Engineer: How does a small protein hold on to a surface that mixes greasy side chains, acidic groups and a strand with backbone hydrogen bonds to offer? That is the problem posed by TusB, a sulfurtransferase complex subunit from Halomonas.

The target sequence is MILHILNRAPASGPVASQALMAMKDEDTLLLIEDAVLAIMFPDWEGWQQLEGRIYLLEEDVRARGLENAVNHDACCCINVDAFVDLTERATQSVSWF

The starting minibinder, 87 residues long, is NKRKIRKVLVLLDLKLHKIAKEIKDSGNNDLDKLQKLFEKEIEKVLEELKDFGVRVIVEKIPKEDGEVIIFTFEDEDGNIIDIAIPN

Backbone model:
């Protein structure tokens, strides 16, 4: 299992699509920074492709006032300690800038 | 131990994302400047982790309209543990 980390919103360029294309079936995605804005786009392809293998960094959700917009059936908010836990479970992590 | 290495690399990753955002928000998407700032922060982390044998390999891969820079982090056994791809 590879952990992919993305900081770009799907609408802001090609980086989100590039990450999705590189992901395998067992891989997980962590959204940080502006990438958490994906929760405002329910039609984003990543929701269907990853089927709940998506995490959001809670500090970035909070900083953007999005706590009440999170669909907890589709993703999970995590803190930095849980982020560290994910990297320990993964064989490697990949950061997309 | 492995958890300390992972925690340091997570904190580095979050810092690198902030640096990349600031450069791109300034409207000056200078890949050479981004690479130099990343290397500076990575060097600090390698000094912090010097007793754990963590290494970084920097690769520049040509593309049709430029190049891709890849930072690959390896543990002391040569296993890839983290990859950063500034864009």
């Amino acid at each position: 299992m590879i952990l992919h980390i993305l900081n770009r919103a799907p609408a802001s360029g090609p980086v989100a699509s590039q990450a999705l294309m590189a992901m395998k079936d067992e891989d997980t995605l962590l959204l940080i920074e502006d990438a958490v804005l994906a929760i405002m786009f329910p039609d984003w392809e990543g929701w269907q492709q990853l089927e709940g293998r998506i995490y959001l960094l809670e500090e970035d959700v909070r900083a953007r006032g999005l706590e009440n917009a999170v669909n907890h059936d589709a993703c999970c908010c995590i803190n930095v300690d849980a982020f560290v836990d994910l990297t320990e479970r993964a064989t490697q992590s990949v950061s997309w800038f | 131990n492995k958890r300390k290495i992972r925690k340091v690399l997570v904190l580095l990753d979050l810092k690198l994302h902030k640096i990349a955002k600031e450069i791109k928000d300034s409207g000056n998407n200078d890949l050479d400047k981004l690479q130099k700032l990343f290397e500076k922060e990575i060097e600090k982390v390698l000094e912090e982790l010097k007793d754990f044998g963590v290494r970084v390999i920097v690769e520049k891969i040509p593309k049709e309209d430029g190049e891709v820079i890849i930072f690959t982090f390896e543990d002391e056994d040569g296993n890839i543990i983290d990859i950063a791809i500034p864009n």

Analyst: Every structure and binding effect here is computed, not measured. The binder's first helix lies across the target, while its third strand pairs with the target's strand at Ser93 and Ser95. Each design is compared with the reference, meaning the best design so far.

Engineer: What happens with binder histidine 17 to phenylalanine, in the first helix, and isoleucine 85 to leucine, in the third strand?

Analyst: The modelled interaction gets stronger, and both swaps enter the reference. Phe17 gives up histidine's hydrogen bond to target Asn7, but still touches Ile5, Asn7, Ile32 and Phe97 and adds Ser95. A larger, nonpolar ring plausibly suits this partly greasy patch. Leu85 trades a backbone bond to target Ser95 for contact with Phe97, so neither swap can take sole credit.

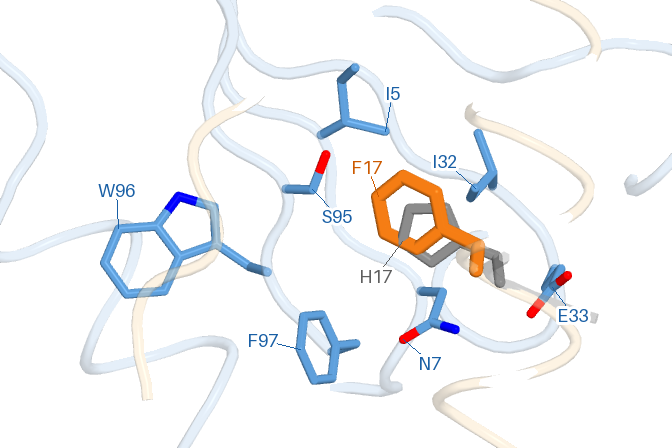
Histidine 17 (gray) to phenylalanine (orange), with target residues in blue, including Ile5, Asn7, Ile32 and Phe97. Each close-up shows one of several predicted models, with close polar atoms joined by dashes; only those that persist from model to model count as bonds in the text.

Engineer: And alanine 84 to leucine, in the third strand?

Analyst: Predicted affinity is higher, so Leu84 is carried forward. Ala84 touches target Val94 and bonds to the Ser95 backbone, whereas Leu84 rests against target Phe97. The longer side chain probably helps bury that ring, which binder Leu16 also meets in this design.

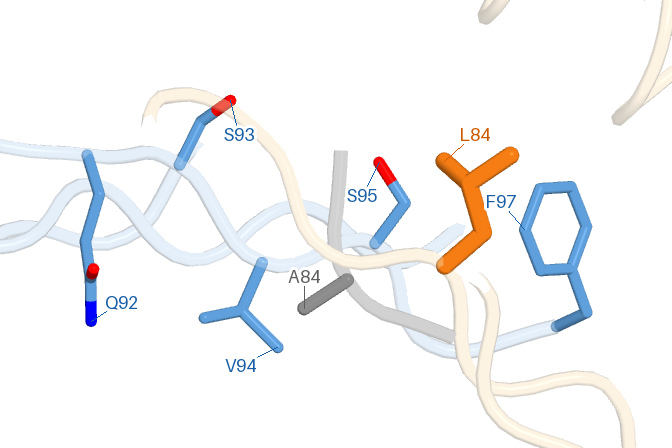
Alanine 84 to leucine, with target Val94, Ser95 and Phe97.

Engineer: What about arginine 6 to leucine with phenylalanine 17 to histidine, both in the first helix?

Analyst: The predicted effect is strongly negative. Binder Leu6 stays against target Thr87 and Glu88 but cannot make arginine's hydrogen bond to the Thr87 backbone. His17 recovers the bond to target Asn7 while losing the target's Leu6, Ser95 and Trp96. Either loss could contribute.

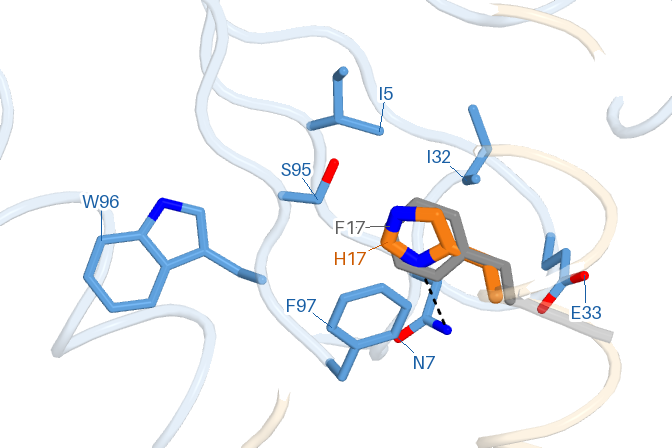
Phenylalanine 17 to histidine, with target Asn7, Ser95, Trp96 and Phe97.

Engineer: Suppose the third strand takes isoleucine 81 to aspartate and leucine 84 to arginine.

Analyst: The modelled interaction gets much weaker. Position 81 loses its backbone bond to target Ser93 and has no lasting contact left. Arg84 leaves target Phe97 and only grazes Gln92. Putting charges in place of these hydrophobic side chains may disturb both the strand pairing and the cover over Phe97.

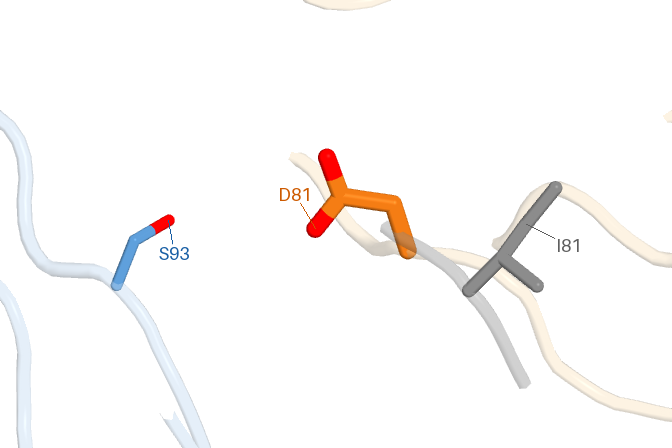
Isoleucine 81 to aspartate near target Ser93, with the old binder overlaid on the new pose.

Engineer: How does arginine 3 to asparagine, in the first helix, fare with isoleucine 81 to lysine?

Analyst: Predicted affinity is far lower. Arg3 forms salt bridges with target Asp85 and Glu88, while the short, neutral Asn3 merely brushes Val84. Lys81 loses the backbone bond to target Ser93. Charge pairing and strand pairing suffer together, so their costs cannot be separated.

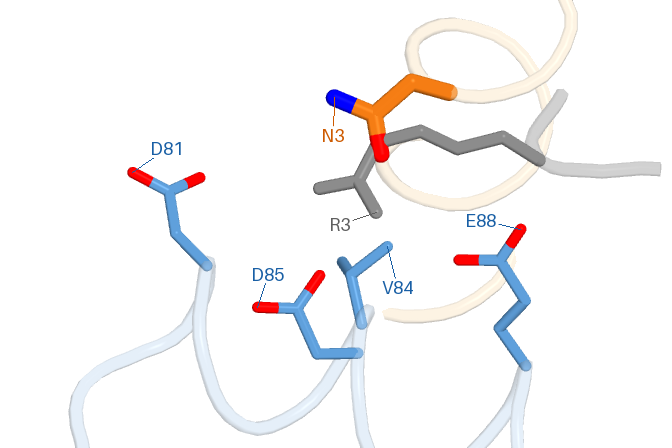
Arginine 3 to asparagine, with target Val84, Asp85 and Glu88.

Engineer: What does arginine 6 to leucine do alone?

Analyst: Its predicted effect is negative. Leucine again keeps contact with target Thr87 and Glu88 without the hydrogen bond, which suggests that arginine's polar tip is useful. The setback is smaller than when His17 accompanies it, implying that histidine carries a cost of its own.

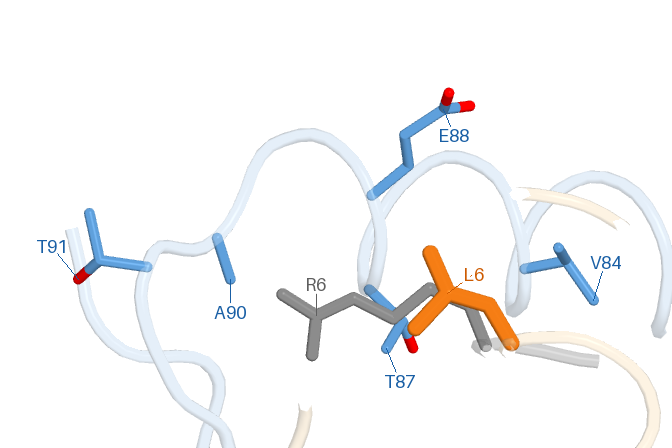
Arginine 6 to leucine, with target Thr87 and Glu88.

Engineer: And phenylalanine 17 to isoleucine with leucine 85 to isoleucine?

Analyst: That design has much lower predicted affinity. The binder shifts, and Ile17 misses the target's Leu6, Trp96 and Phe97. In the reference, Leu85 lies against target Val94 and Trp96 and makes backbone bonds to Ser95 and Phe97; here Ile85 holds none of these. Isoleucine branches close to the backbone and may fit differently, but either swap could cause the shift.

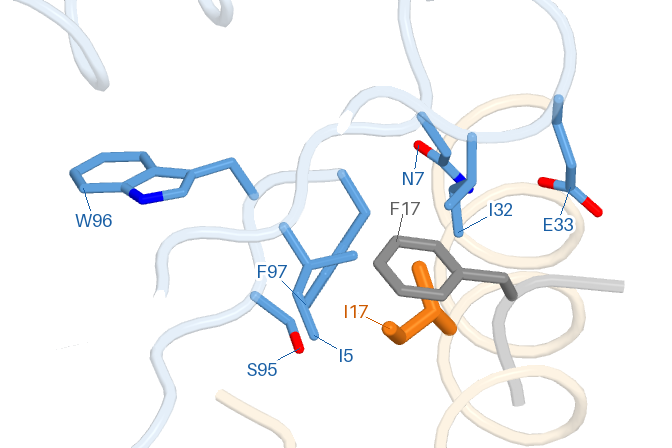
Phenylalanine 17 to isoleucine, with target Ile5, Asn7, Ile32 and Phe97.

Engineer: What comes of arginine 3 to aspartate and leucine 16 to arginine, both in the first helix?

Analyst: The predicted effect is sharply negative, and the binder cannot be placed reliably, so its new contacts are unknown. Asp3 would presumably be repelled by target Asp85 and Glu88, the partners of Arg3. Arg16 would put a charge where leucine meets target Phe97.

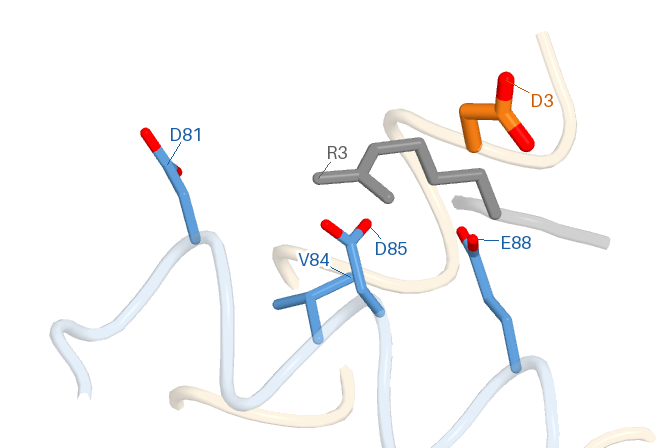
Arginine 3 to aspartate, with target Asp81, Asp85 and Glu88.

Engineer: In the same helix, what about valine 10 to threonine with phenylalanine 17 to arginine?

Analyst: Predicted affinity is about unchanged, and the reference stays. Thr10, similar in shape to valine, still meets target Phe83 and Val84. Arg17 hydrogen-bonds to target Asn7 and the backbones of Ile5 and Trp96, and lies along Ile32, Glu33 and Phe97. Those bonds may offset losing the ring and other contacts, including binder Lys21's salt bridge to target Asp34.

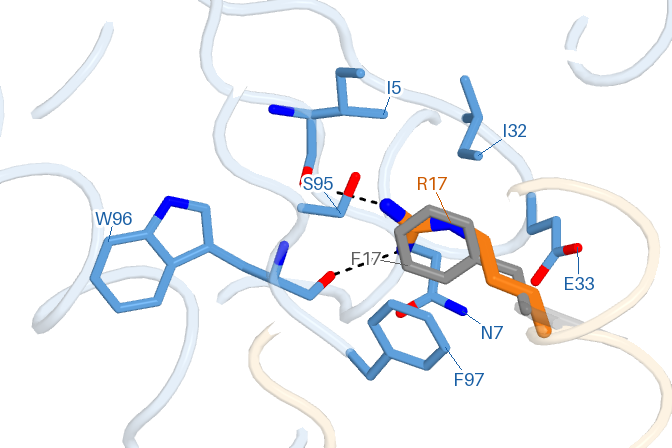
Phenylalanine 17 to arginine, with target Ile5, Asn7, Glu33 and Trp96.

Engineer: Take phenylalanine 38 to proline, in the second helix, with leucine 85 to phenylalanine.

Analyst: The modelled interaction becomes far weaker, with no trustworthy arrangement of the complex. Proline removes a ring that touches target Phe97 and may break the helix. Phe85 may be too bulky beside target Val94 and Trp96. Both explanations are conjecture.

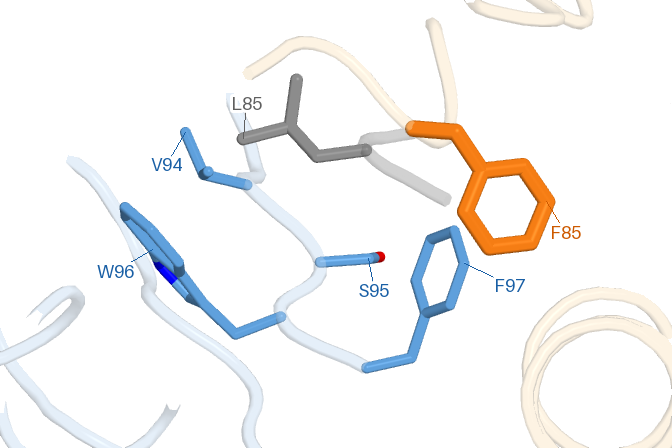
Leucine 85 to phenylalanine, with target Val94 through Phe97.

Engineer: What about leucine 16 to alanine?

Analyst: Predicted affinity is much lower. Leu16 reaches target Phe97, while alanine's methyl group finds no stable partner. The bonds from binder Asp13 to target Ser95 and from binder Ile81 to target Ser93 also disappear. A new salt bridge between binder Asp25 and target Arg8 apparently cannot compensate.

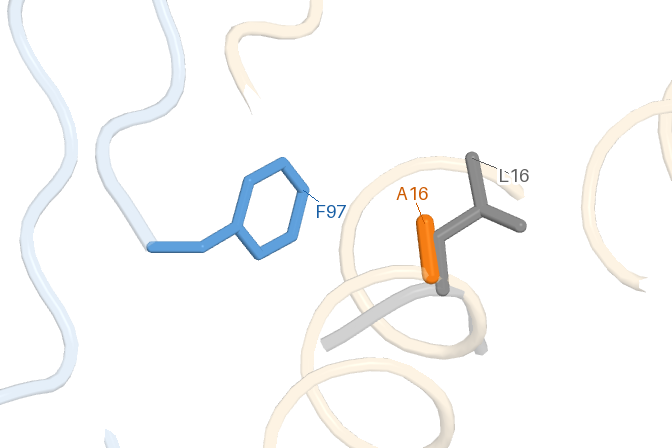
Leucine 16 to alanine, with target Phe97.

Engineer: And phenylalanine 17 to leucine?

Analyst: This swap makes the modelled interaction much weaker. The binder moves, and Leu17 touches target Ser95 and Phe97 and bonds through its backbone to Asn7, but loses the target's Ile5, Leu6, Ile32 and Trp96. Since the arginine design holds level, the patch seems to favor reach and a broad, flat group over greasiness alone.

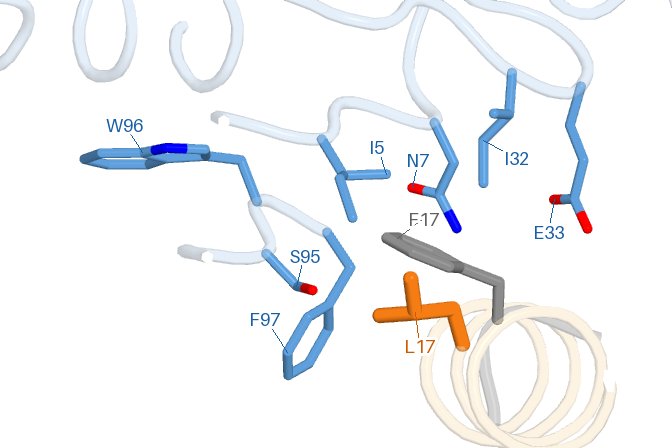
Phenylalanine 17 to leucine, with target Ile5, Ile32, Ser95 and Phe97.

Engineer: How about lysine 7 to leucine in the first helix and aspartate 82 to glutamine in the third strand?

Analyst: The predicted effect is negative. Leu7 touches target Val84 as lysine does, but removes a positive charge near an acidic helix. Gln82 bonds to target Gln92 and, through its backbone, to Ser93, the partner of Asp82. Binder Leu16 also loses target Phe97. These mixed changes single out neither swap.

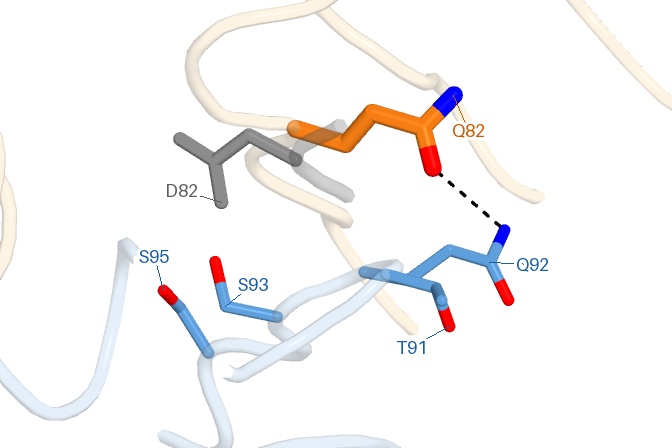
Aspartate 82 to glutamine, with target Gln92 and Ser93.

Engineer: What does leucine 16 to valine do?

Analyst: It leaves predicted affinity far lower. Val16 still touches target Phe97, and the loss elsewhere is binder Phe17's contact with target Leu6, so the contacts hardly explain so large a drop. Valine's shorter reach or poorer fit in a helix might matter, and reach would also account for alanine.

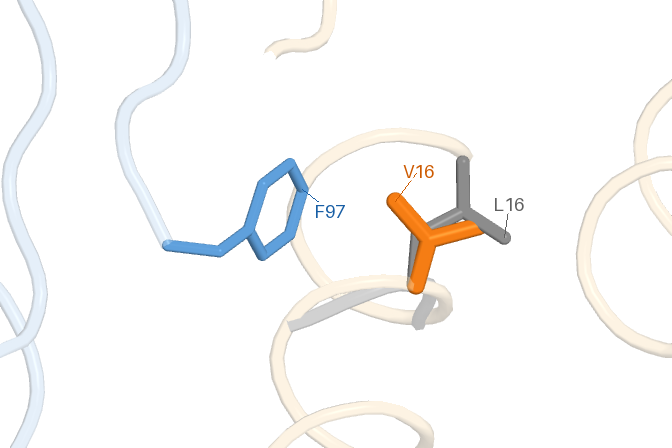
Leucine 16 to valine, with target Phe97.

Engineer: And isoleucine 81 to histidine?

Analyst: The modelled interaction gets far weaker. His81 only skims target Ser93, and the backbone bond is gone, as it is with aspartate and lysine. Since all of them have the same backbone groups, isoleucine probably acts indirectly, by holding the strand in a shape that can pair.

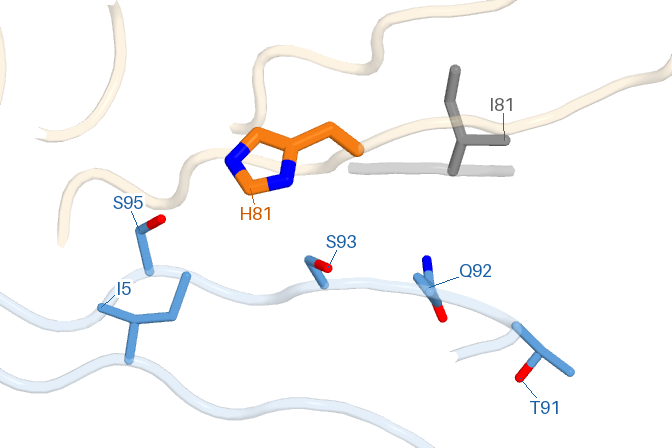
Isoleucine 81 to histidine, with target Gln92, Ser93 and Ser95.

Engineer: What happens with aspartate 82 to tyrosine and leucine 85 to isoleucine?

Analyst: Predicted affinity is higher, and this design becomes the reference. Tyr82 leans on target Ser93 in place of aspartate's hydrogen bond. Ile85 keeps leucine's contacts with target Val94 and Trp96 and its backbone bonds to Ser95 and Phe97, while binder Lys2 gains contact with target Glu88. Both new residues favor strands and may steady the pairing, though neither is tested alone. Isoleucine is evidently tolerated here, which points toward Ile17 in the earlier double-isoleucine design.

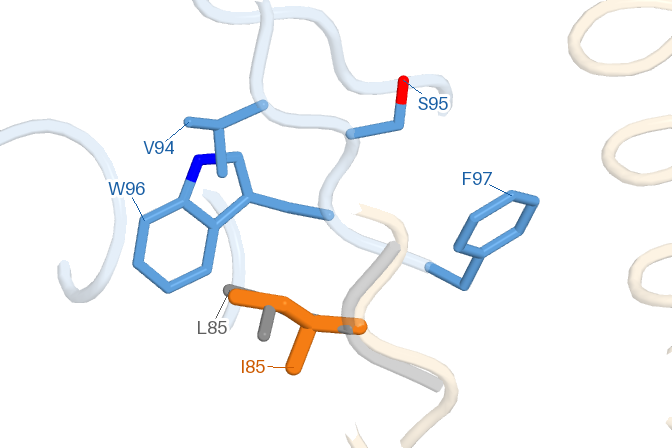
Leucine 85 to isoleucine, with target Val94 through Phe97.

Engineer: Which design is best overall?

Analyst: That one, with predicted affinity far higher than at the start. It carries histidine 17 to phenylalanine, aspartate 82 to tyrosine and alanine 84 to leucine, with position 85 back at isoleucine.

Its sequence is NKRKIRKVLVLLDLKLFKIAKEIKDSGNNDLDKLQKLFEKEIEKVLEELKDFGVRVIVEKIPKEDGEVIIFTFEDEDGNIIYILIPN

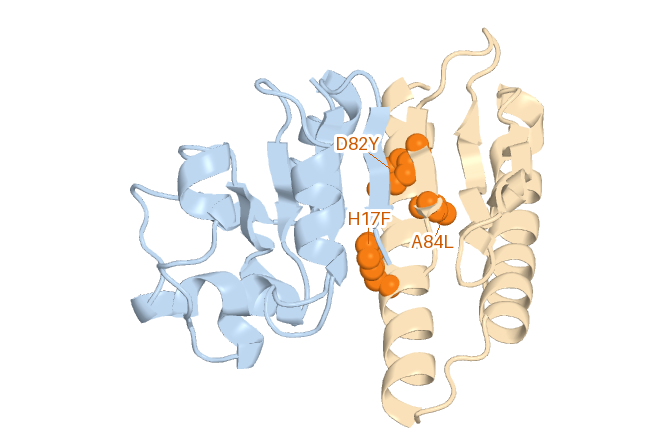
The final complex, with the target pale blue, the binder pale orange and side chains that differ from the start as orange spheres.

Engineer: So what does this target want from a binder?

Analyst: The predictions favor hydrophobic cover around target Phe97, supplied by binder Leu16, Phe17, Phe38 and Leu84. Position 16 prefers leucine to shorter side chains. Position 17 suits a large, flat group, with phenylalanine retained and arginine a possible alternative.

They also favor a binder strand paired with target Ser93 through Phe97, built from Ile81, Tyr82, Ile83, Leu84 and isoleucine or leucine at 85. Along the target's acidic helix, they favor binder Arg3 for salt bridges and Arg6 for its bond to the target's Thr87 backbone.

They argue against leucine, and probably isoleucine or histidine, at binder position 17, and against polar or charged residues at 81. Losing the positive charge at 3, or placing proline at 38, arginine at 16 or 84, or phenylalanine at 85, also looks unfavorable, though that evidence comes only from paired swaps.